# Nanobody substitutions against a NIL domain-containing protein

The target was a NIL domain-containing protein from Chloroflexota.

Target sequence, possibly one domain of the protein: MFAKTVKEQILRIRVPGDIPYETLFDQIFSKYLLRANLIAVESVQAGTLTELLYGIEFKRGVTPQDFLQELRKLNDNNKIALVRGYHEVDL

Starting nanobody, numbered sequentially along the chain: DVQLVESGGGLVNPGGSLRLSCAASGRTVGSYSMGWFRQAPGKEREFVVAINRRGNSGDAVSLEGRFTISRDNAKNTVYLQINSLRPEDTAVYYCASDGAGSSRLLYFDDEYDYWGQGTLVTVSS

All structures, and every gain, loss or lack of change described here, were computed rather than measured.

## Design 1

Phe108 in the nanobody's CDR3 was changed to Tyr. The phenyl ring had packed against the target's Arg12, Arg14, Lys79, Ile80 and Ala81. The substitution was predicted to be deleterious, and the starting design was kept. The variant could not be placed on the target with confidence. Tyrosine adds only a hydroxyl, which may have lacked room or a hydrogen-bond partner.

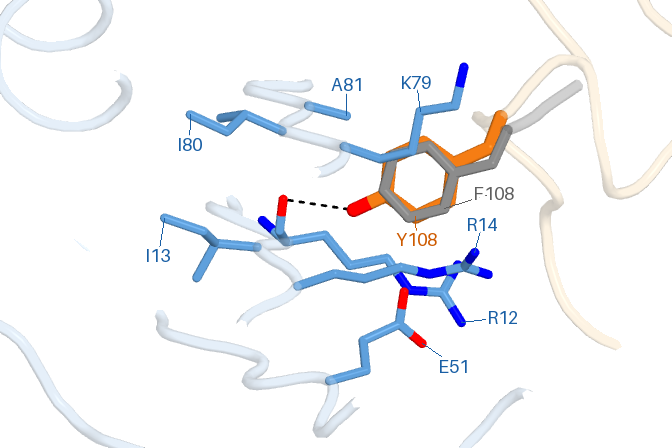
Phe108 to Tyr, with the old side chain in gray, the new one in orange and target residues, including Arg12, Arg14 and Lys79, in blue. Throughout, dashed lines are the polar contacts of just the one model drawn; some don't hold up in repeat predictions, and the text doesn't count them.

## Design 2

Asp59 in CDR2, which formed a salt bridge and a backbone-to-backbone hydrogen bond with the target's Arg84, became Lys. This was predicted to destabilize the complex and was dropped. No reliable binding geometry emerged, plausibly because a positive charge replaced the arginine's negative partner.

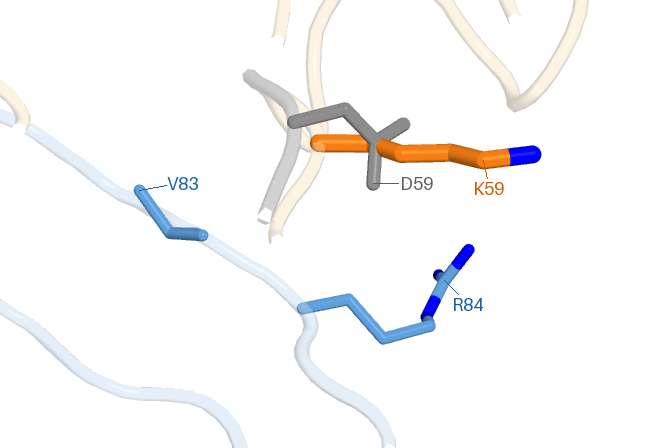
Asp59 to Lys beside the target's Val83 and Arg84.

## Design 3

Leu105 in CDR3 only grazed the target's Arg12 and Tyr86. Changing it to Pro was predicted to be beneficial, giving a new best design so far. The proline made no consistent contact with the target, so contacts did not explain the gain. Its ring restricts the backbone and may have steadied the loop in a useful shape.

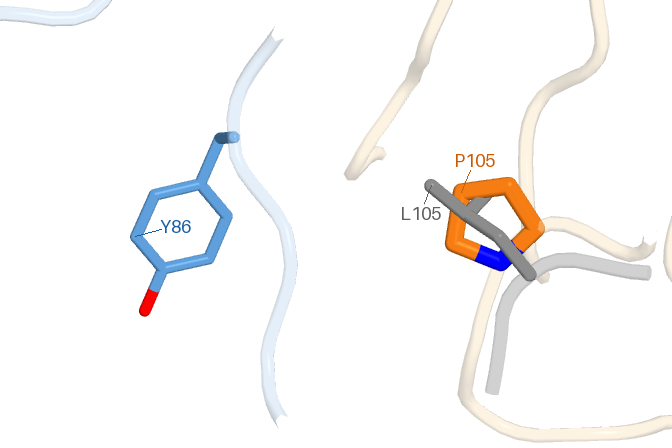
Leu105 to Pro near the target's Tyr86.

## Design 4

With Pro105 carried forward, the nanobody's Phe108 was changed to Ile, removing the ring that lay against the target's Arg12, Arg14 and Lys79 to Ala81. The variant came out far behind in the prediction and was discarded. Its placement was uncertain. Isoleucine is hydrophobic too, but its branched shape probably could not replace a flat aromatic face.

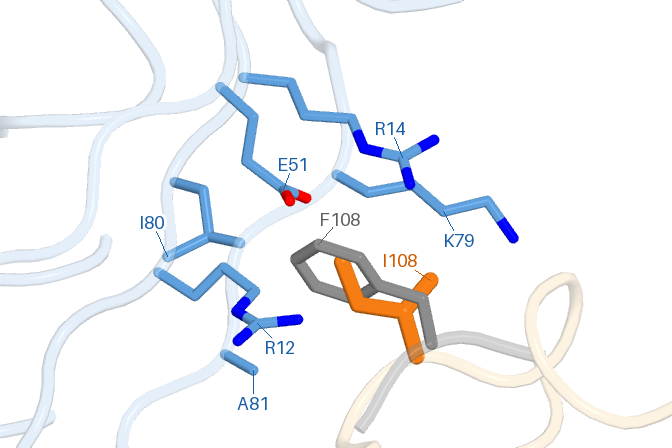
Phe108 to Ile among the target's Arg12, Arg14, Lys79 and Ala81.

## Design 5

The nanobody's Phe108, packed among the target's Arg12, Arg14, Lys79, Ile80 and Ala81, became Asp. This was predicted to diminish binding sharply and was not kept. There was no dependable model of the complex. Although a carboxylate might seem suited to basic neighbors, their long side chains also offer surfaces for packing, which a short, charged residue would cover poorly.

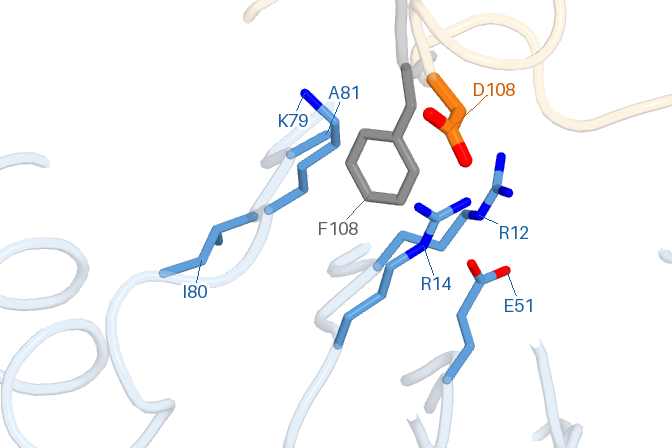
Phe108 to Asp, laid onto the earlier design's pose, with the target's Arg12, Arg14 and Lys79.

## Design 6

Asn56 in CDR2, in light contact with the target's Tyr86 and Glu88, was changed to Arg. The prediction was neutral, so Asn stayed. The arginine merely brushed Tyr86 and formed no salt bridge with the target's nearby acidic residues, suggesting that its charge added little here.

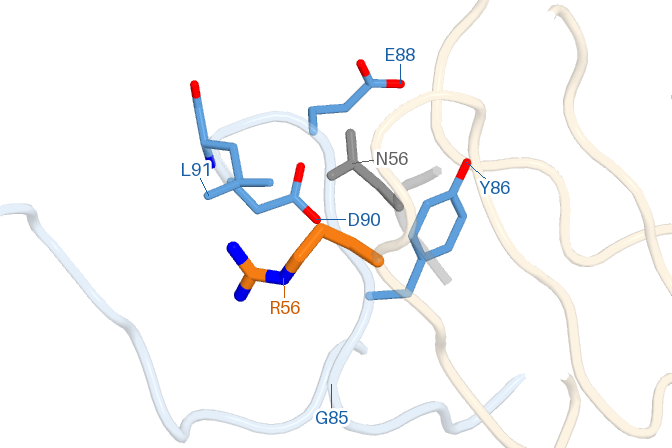
Asn56 to Arg near the target's Tyr86, Glu88 and Asp90.

## Design 7

His replaced the nanobody's Phe108, whose ring rested on the target's Arg12, Arg14 and Lys79 to Ala81. The substitution was predicted to be highly damaging and was dropped. How the variant would sit remained unresolved. Histidine keeps a flat ring, but a smaller and more polar one, so aromatic character alone was apparently insufficient.

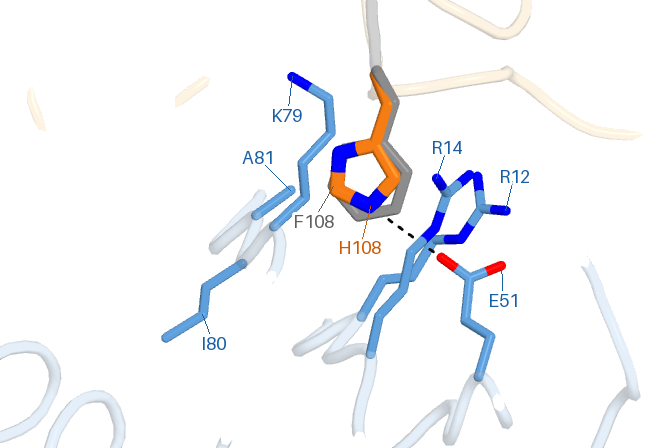
Phe108 to His among the target's Arg12, Arg14, Ile80 and Ala81.

## Design 8

Asp109 in CDR3 formed a salt bridge with the target's Lys79. Changing it to Gln was predicted to destabilize the complex greatly, and Asp was retained. The model gave no trustworthy arrangement of the two proteins. Glutamine can form hydrogen bonds but is longer and uncharged, so the lost ion pair was a likely cause.

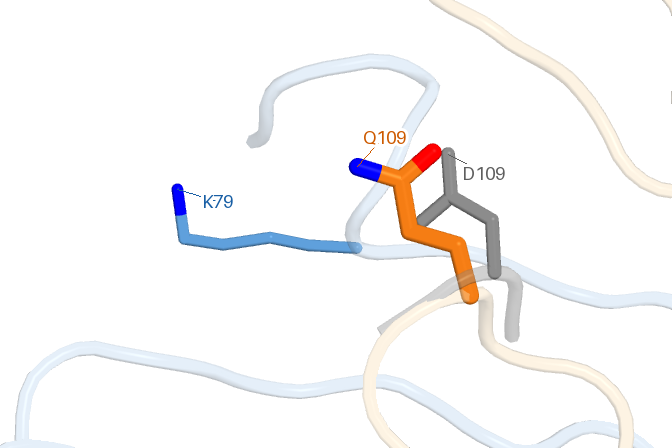
Asp109 to Gln beside the target's Lys79.

## Design 9

Phe108 to Tyr was made in the nanobody carrying Pro105, where the ring still packed against the target's Arg12, Arg14 and Lys79 to Ala81. It came out behind the best design so far in the prediction and was set aside. Its position on the target was again doubtful. The hydroxyl seemed unwelcome with either Leu or Pro at position 105.

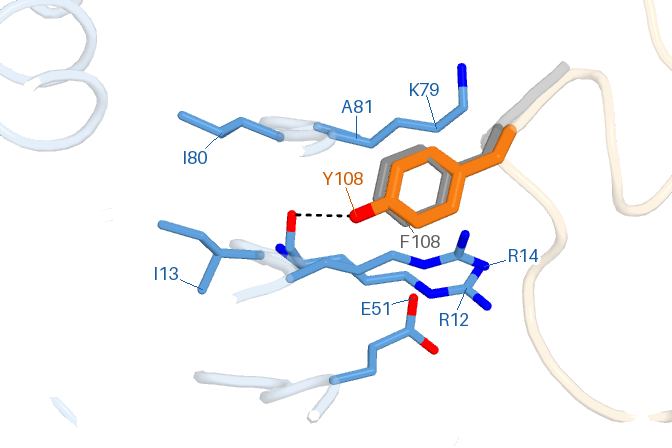
Phe108 to Tyr with the target's Arg12, Arg14, Glu51 and Lys79.

## Design 10

The nanobody's Phe108 was changed to Leu at its contact with the target's Arg12, Arg14, Lys79, Ile80 and Ala81. A strongly deleterious effect was predicted, and Phe stayed. No well-defined complex was obtained. Together with the other substitutions here, this suggested that the site needed the particular size, flatness and nonpolar character of a phenyl ring.

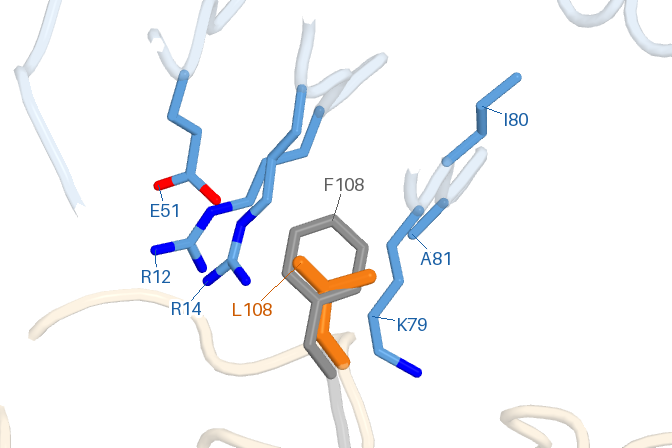
Phe108 to Leu among the target's Arg12, Arg14, Lys79 and Ala81.

## Design 11

Gly58 in CDR2, which lightly touched the target's Val83, Arg84 and Gly85, became Leu. This was predicted to diminish binding and was not carried forward. The leucine did pack against Val83, so an added hydrophobic contact was not enough. Its bulk may have strained the loop beside the nanobody's Asp59.

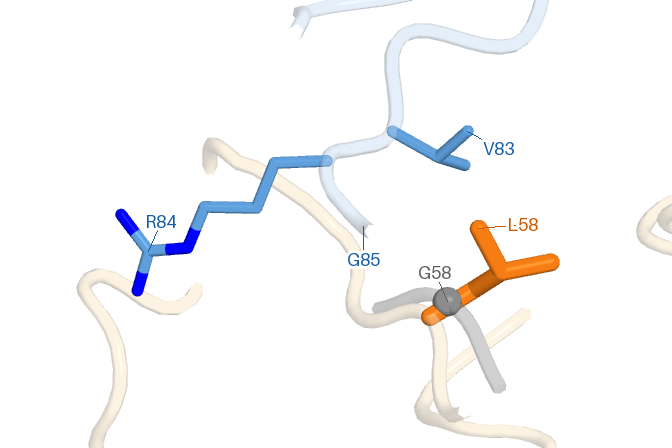
Gly58 to Leu beside the target's Val83, Arg84 and Gly85.

## Design 12

The nanobody's Asp59, paired with the target's Arg84 through both side chain and backbone, was changed to Arg. The variant came out far behind in the prediction and was discarded. It could not be positioned reliably. As with lysine, losing the salt bridge and bringing like charges together probably accounted for the result.

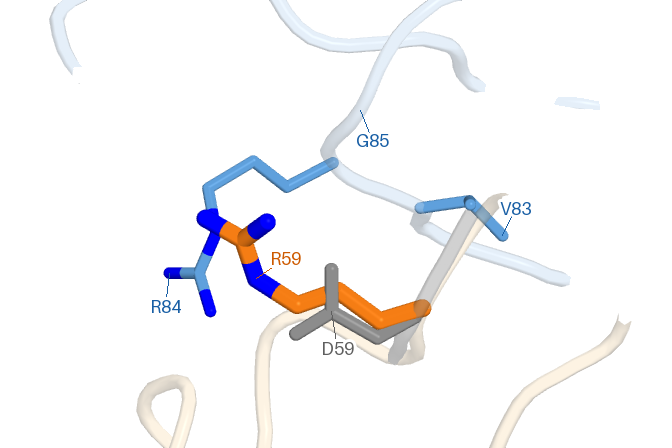
Asp59 to Arg, laid onto the earlier design's pose, with the target's Val83, Arg84 and Gly85.

## Design 13

Lys replaced the nanobody's Gly58, which had skimmed the target's Val83 to Gly85. The substitution was predicted to be damaging and was dropped. The modelled complex was too uncertain to assign contacts. Like leucine, lysine may have been too large, and it also brought a positive charge near the target's Arg84.

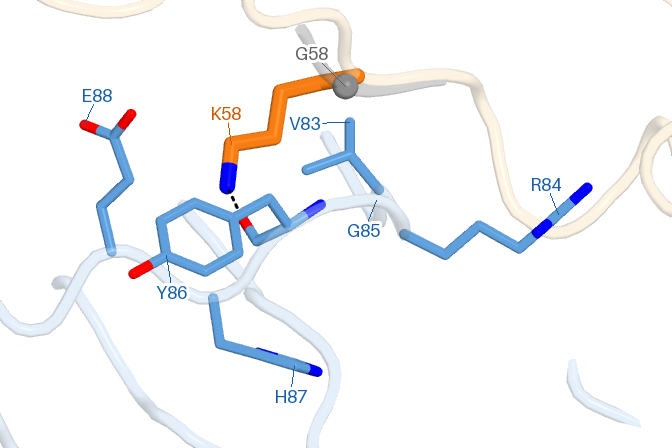
Gly58 to Lys alongside target residues Val83 to Glu88.

## Design 14

The nanobody's Asn56, only loosely touching the target's Tyr86 and Glu88, became Tyr. This was predicted to be tolerated with no real gain, and the best design so far was unchanged. The new ring packed against the target's Tyr86, His87 and Glu88. Extra contact with this part of the target apparently counted for little.

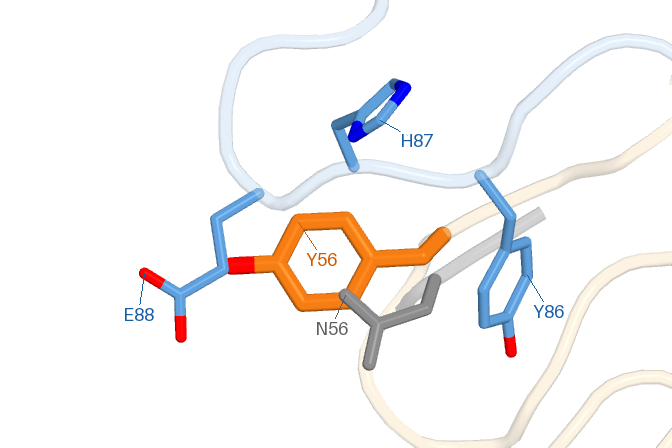
Asn56 to Tyr beside the target's Tyr86, His87 and Glu88.

## Design 15

Tyr107 in CDR3 was changed to Ser. The tyrosine had packed against the target's Arg12, Ala81, Val83 and His87 and hydrogen-bonded to His87. The substitution was predicted to boost binding and joined Pro105 in the best design so far. Serine gave up those contacts and formed a hydrogen bond with Arg12. A small hydroxyl side chain may have suited the arginine while letting the loop settle more comfortably.

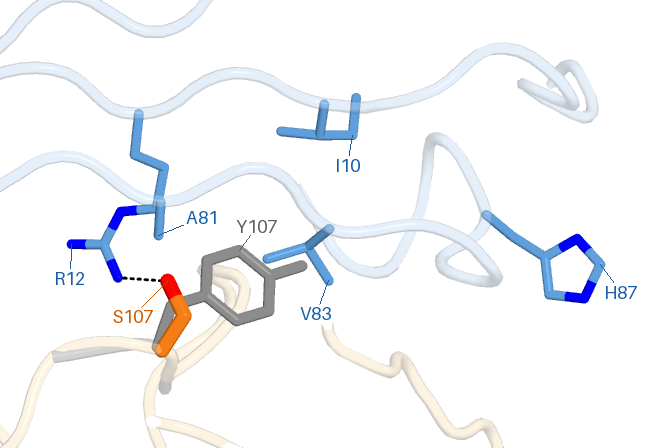
Tyr107 to Ser with the target's Arg12, Ala81, Val83 and His87.

## Design 16

The nanobody's Asp59 was changed to Glu. It had engaged the target's Arg84 through packing, a salt bridge and a backbone hydrogen bond. The change was predicted to be deleterious, so Asp remained. Glutamate kept all these interactions, and the nanobody's Asp110 gained a hydrogen bond to the target's Gln45, so the contacts did not explain the loss. The longer, more flexible side chain may have fitted less well.

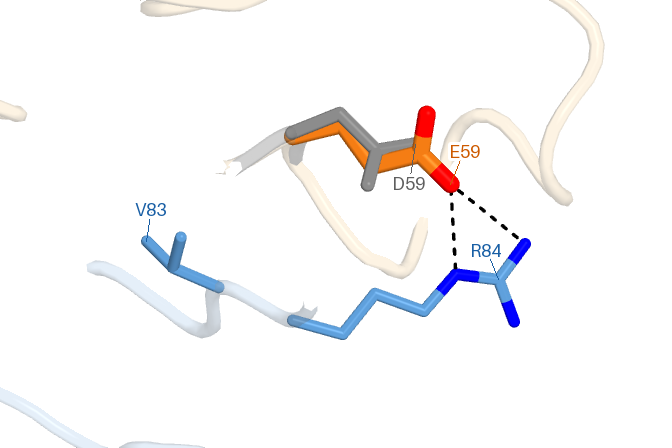
Asp59 to Glu beside the target's Val83 and Arg84.

## Design 17

The nanobody's Gly58, in faint contact with the target's Val83 and Arg84, became Ala. This was predicted to stabilize the complex and was carried forward with Pro105 and Ser107.

The alanine packed against the target's Tyr86. The nanobody's Pro105 gained a backbone hydrogen bond to Tyr86 and packing against the target's Asp90. The nanobody's Asp110 also hydrogen-bonded to the target's Gln45, while framework residue Val61 lost its packing with the target's Pro64. A methyl group may have been small enough to fit, unlike Leu or Lys, while limiting the loop's flexibility.

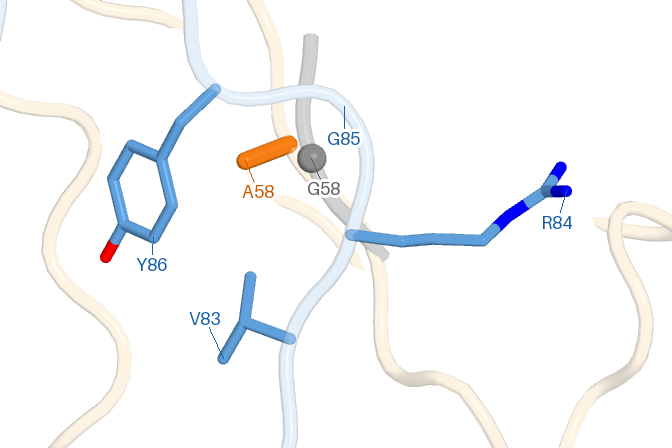
Gly58 to Ala alongside target residues Val83 to Tyr86.

## Design 18

The nanobody's Pro105 was changed back to Leu. The proline had packed against the target's Tyr86 and Asp90, with a backbone hydrogen bond to Tyr86. The reversion came out behind in the prediction, and Pro stayed.

Leucine only grazed the target's Arg12, and the CDR2 contacts rearranged. There, Asn52 and Asn56 lost hydrogen bonds to the target's Asp90, Ala58 shifted from the target's Tyr86 to Val83, and Ser57 and Asp59 gained hydrogen bonds to Tyr86. Proline may therefore have helped hold the target's C-terminal segment against both loops.

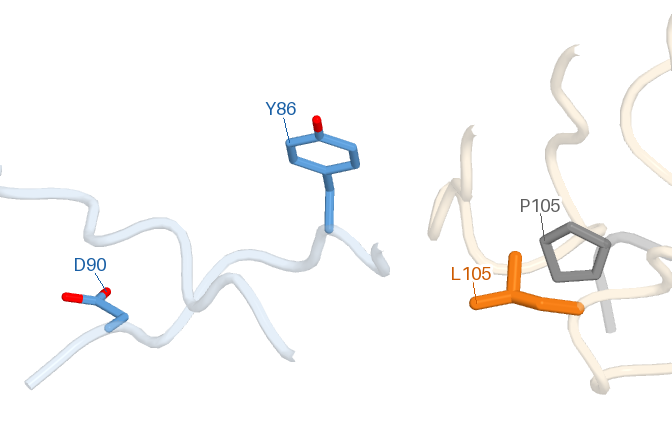
Pro105 to Leu near the target's Tyr86 and Asp90.

## Design 19

Ser107 in CDR3, hydrogen-bonded to the target's Arg12, was changed to Arg. The substitution was predicted to be severely damaging and was not kept. No convincing bound arrangement was found. It probably put both bulk and a repelling charge beside Arg12, consistent with serine having outperformed tyrosine.

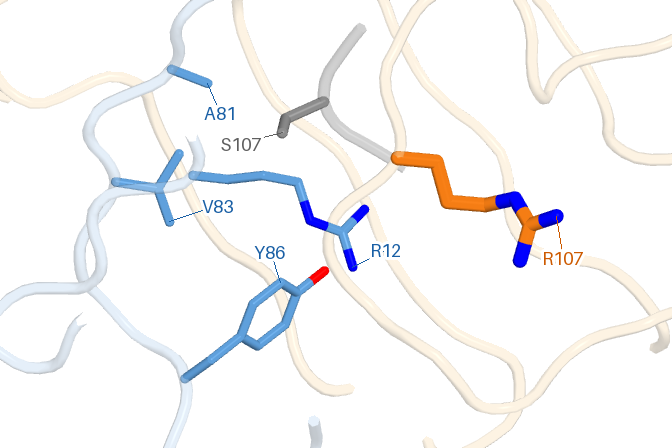
Ser107 to Arg with the target's Arg12, Ala81, Val83 and Tyr86.

## The best design and what the target favors

Design 17 was the best overall, combining Gly58 to Ala, Leu105 to Pro and Tyr107 to Ser. It came out far ahead of the starting nanobody in the prediction, with a confidently modelled interface.

Final sequence: DVQLVESGGGLVNPGGSLRLSCAASGRTVGSYSMGWFRQAPGKEREFVVAINRRGNSADAVSLEGRFTISRDNAKNTVYLQINSLRPEDTAVYYCASDGAGSSRPLSFDDEYDYWGQGTLVTVSS

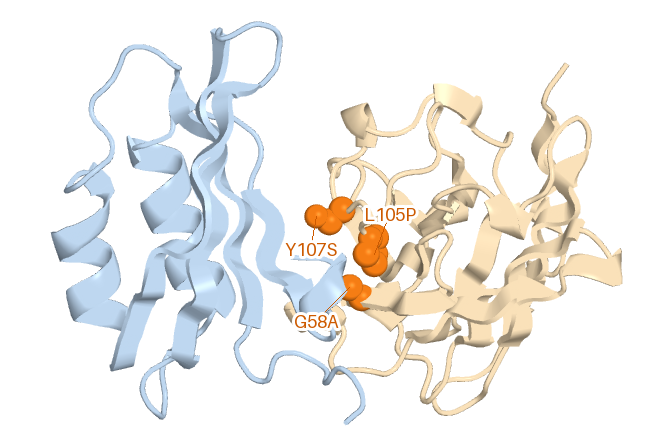
The whole final complex, with the target in pale blue, the nanobody in pale orange and the side chains that differ from the start as orange spheres.

The predictions favored a CDR3 that met the target's basic patch of Arg12, Arg14 and Lys79 with a phenyl ring and acidic side chains. Phe108 outperformed every replacement tried, and Asp109 was strongly preferred to Gln opposite Lys79. The nanobody's Asp110 and Glu111 formed salt bridges with Arg14 and Arg12, respectively, but were never varied.

Along the target's Leu82 to Arg84 strand, the predictions favored Asp at nanobody position 59, even over Glu. Framework residues Phe47 and Val61, also untested, packed against the target's Val83, and Val61 formed a backbone hydrogen bond with Leu82.

Elsewhere the nanobody did best with compact side chains: Ala58 and Pro105 against the target's Tyr86, and Ser107 beside its Arg12. Position 56 accepted Arg or Tyr without gain. The predictions argued against replacing Phe108, removing the charge at 109, placing large side chains at 58 or 107, and introducing positive charge at 59 or 107, opposite the target's arginines.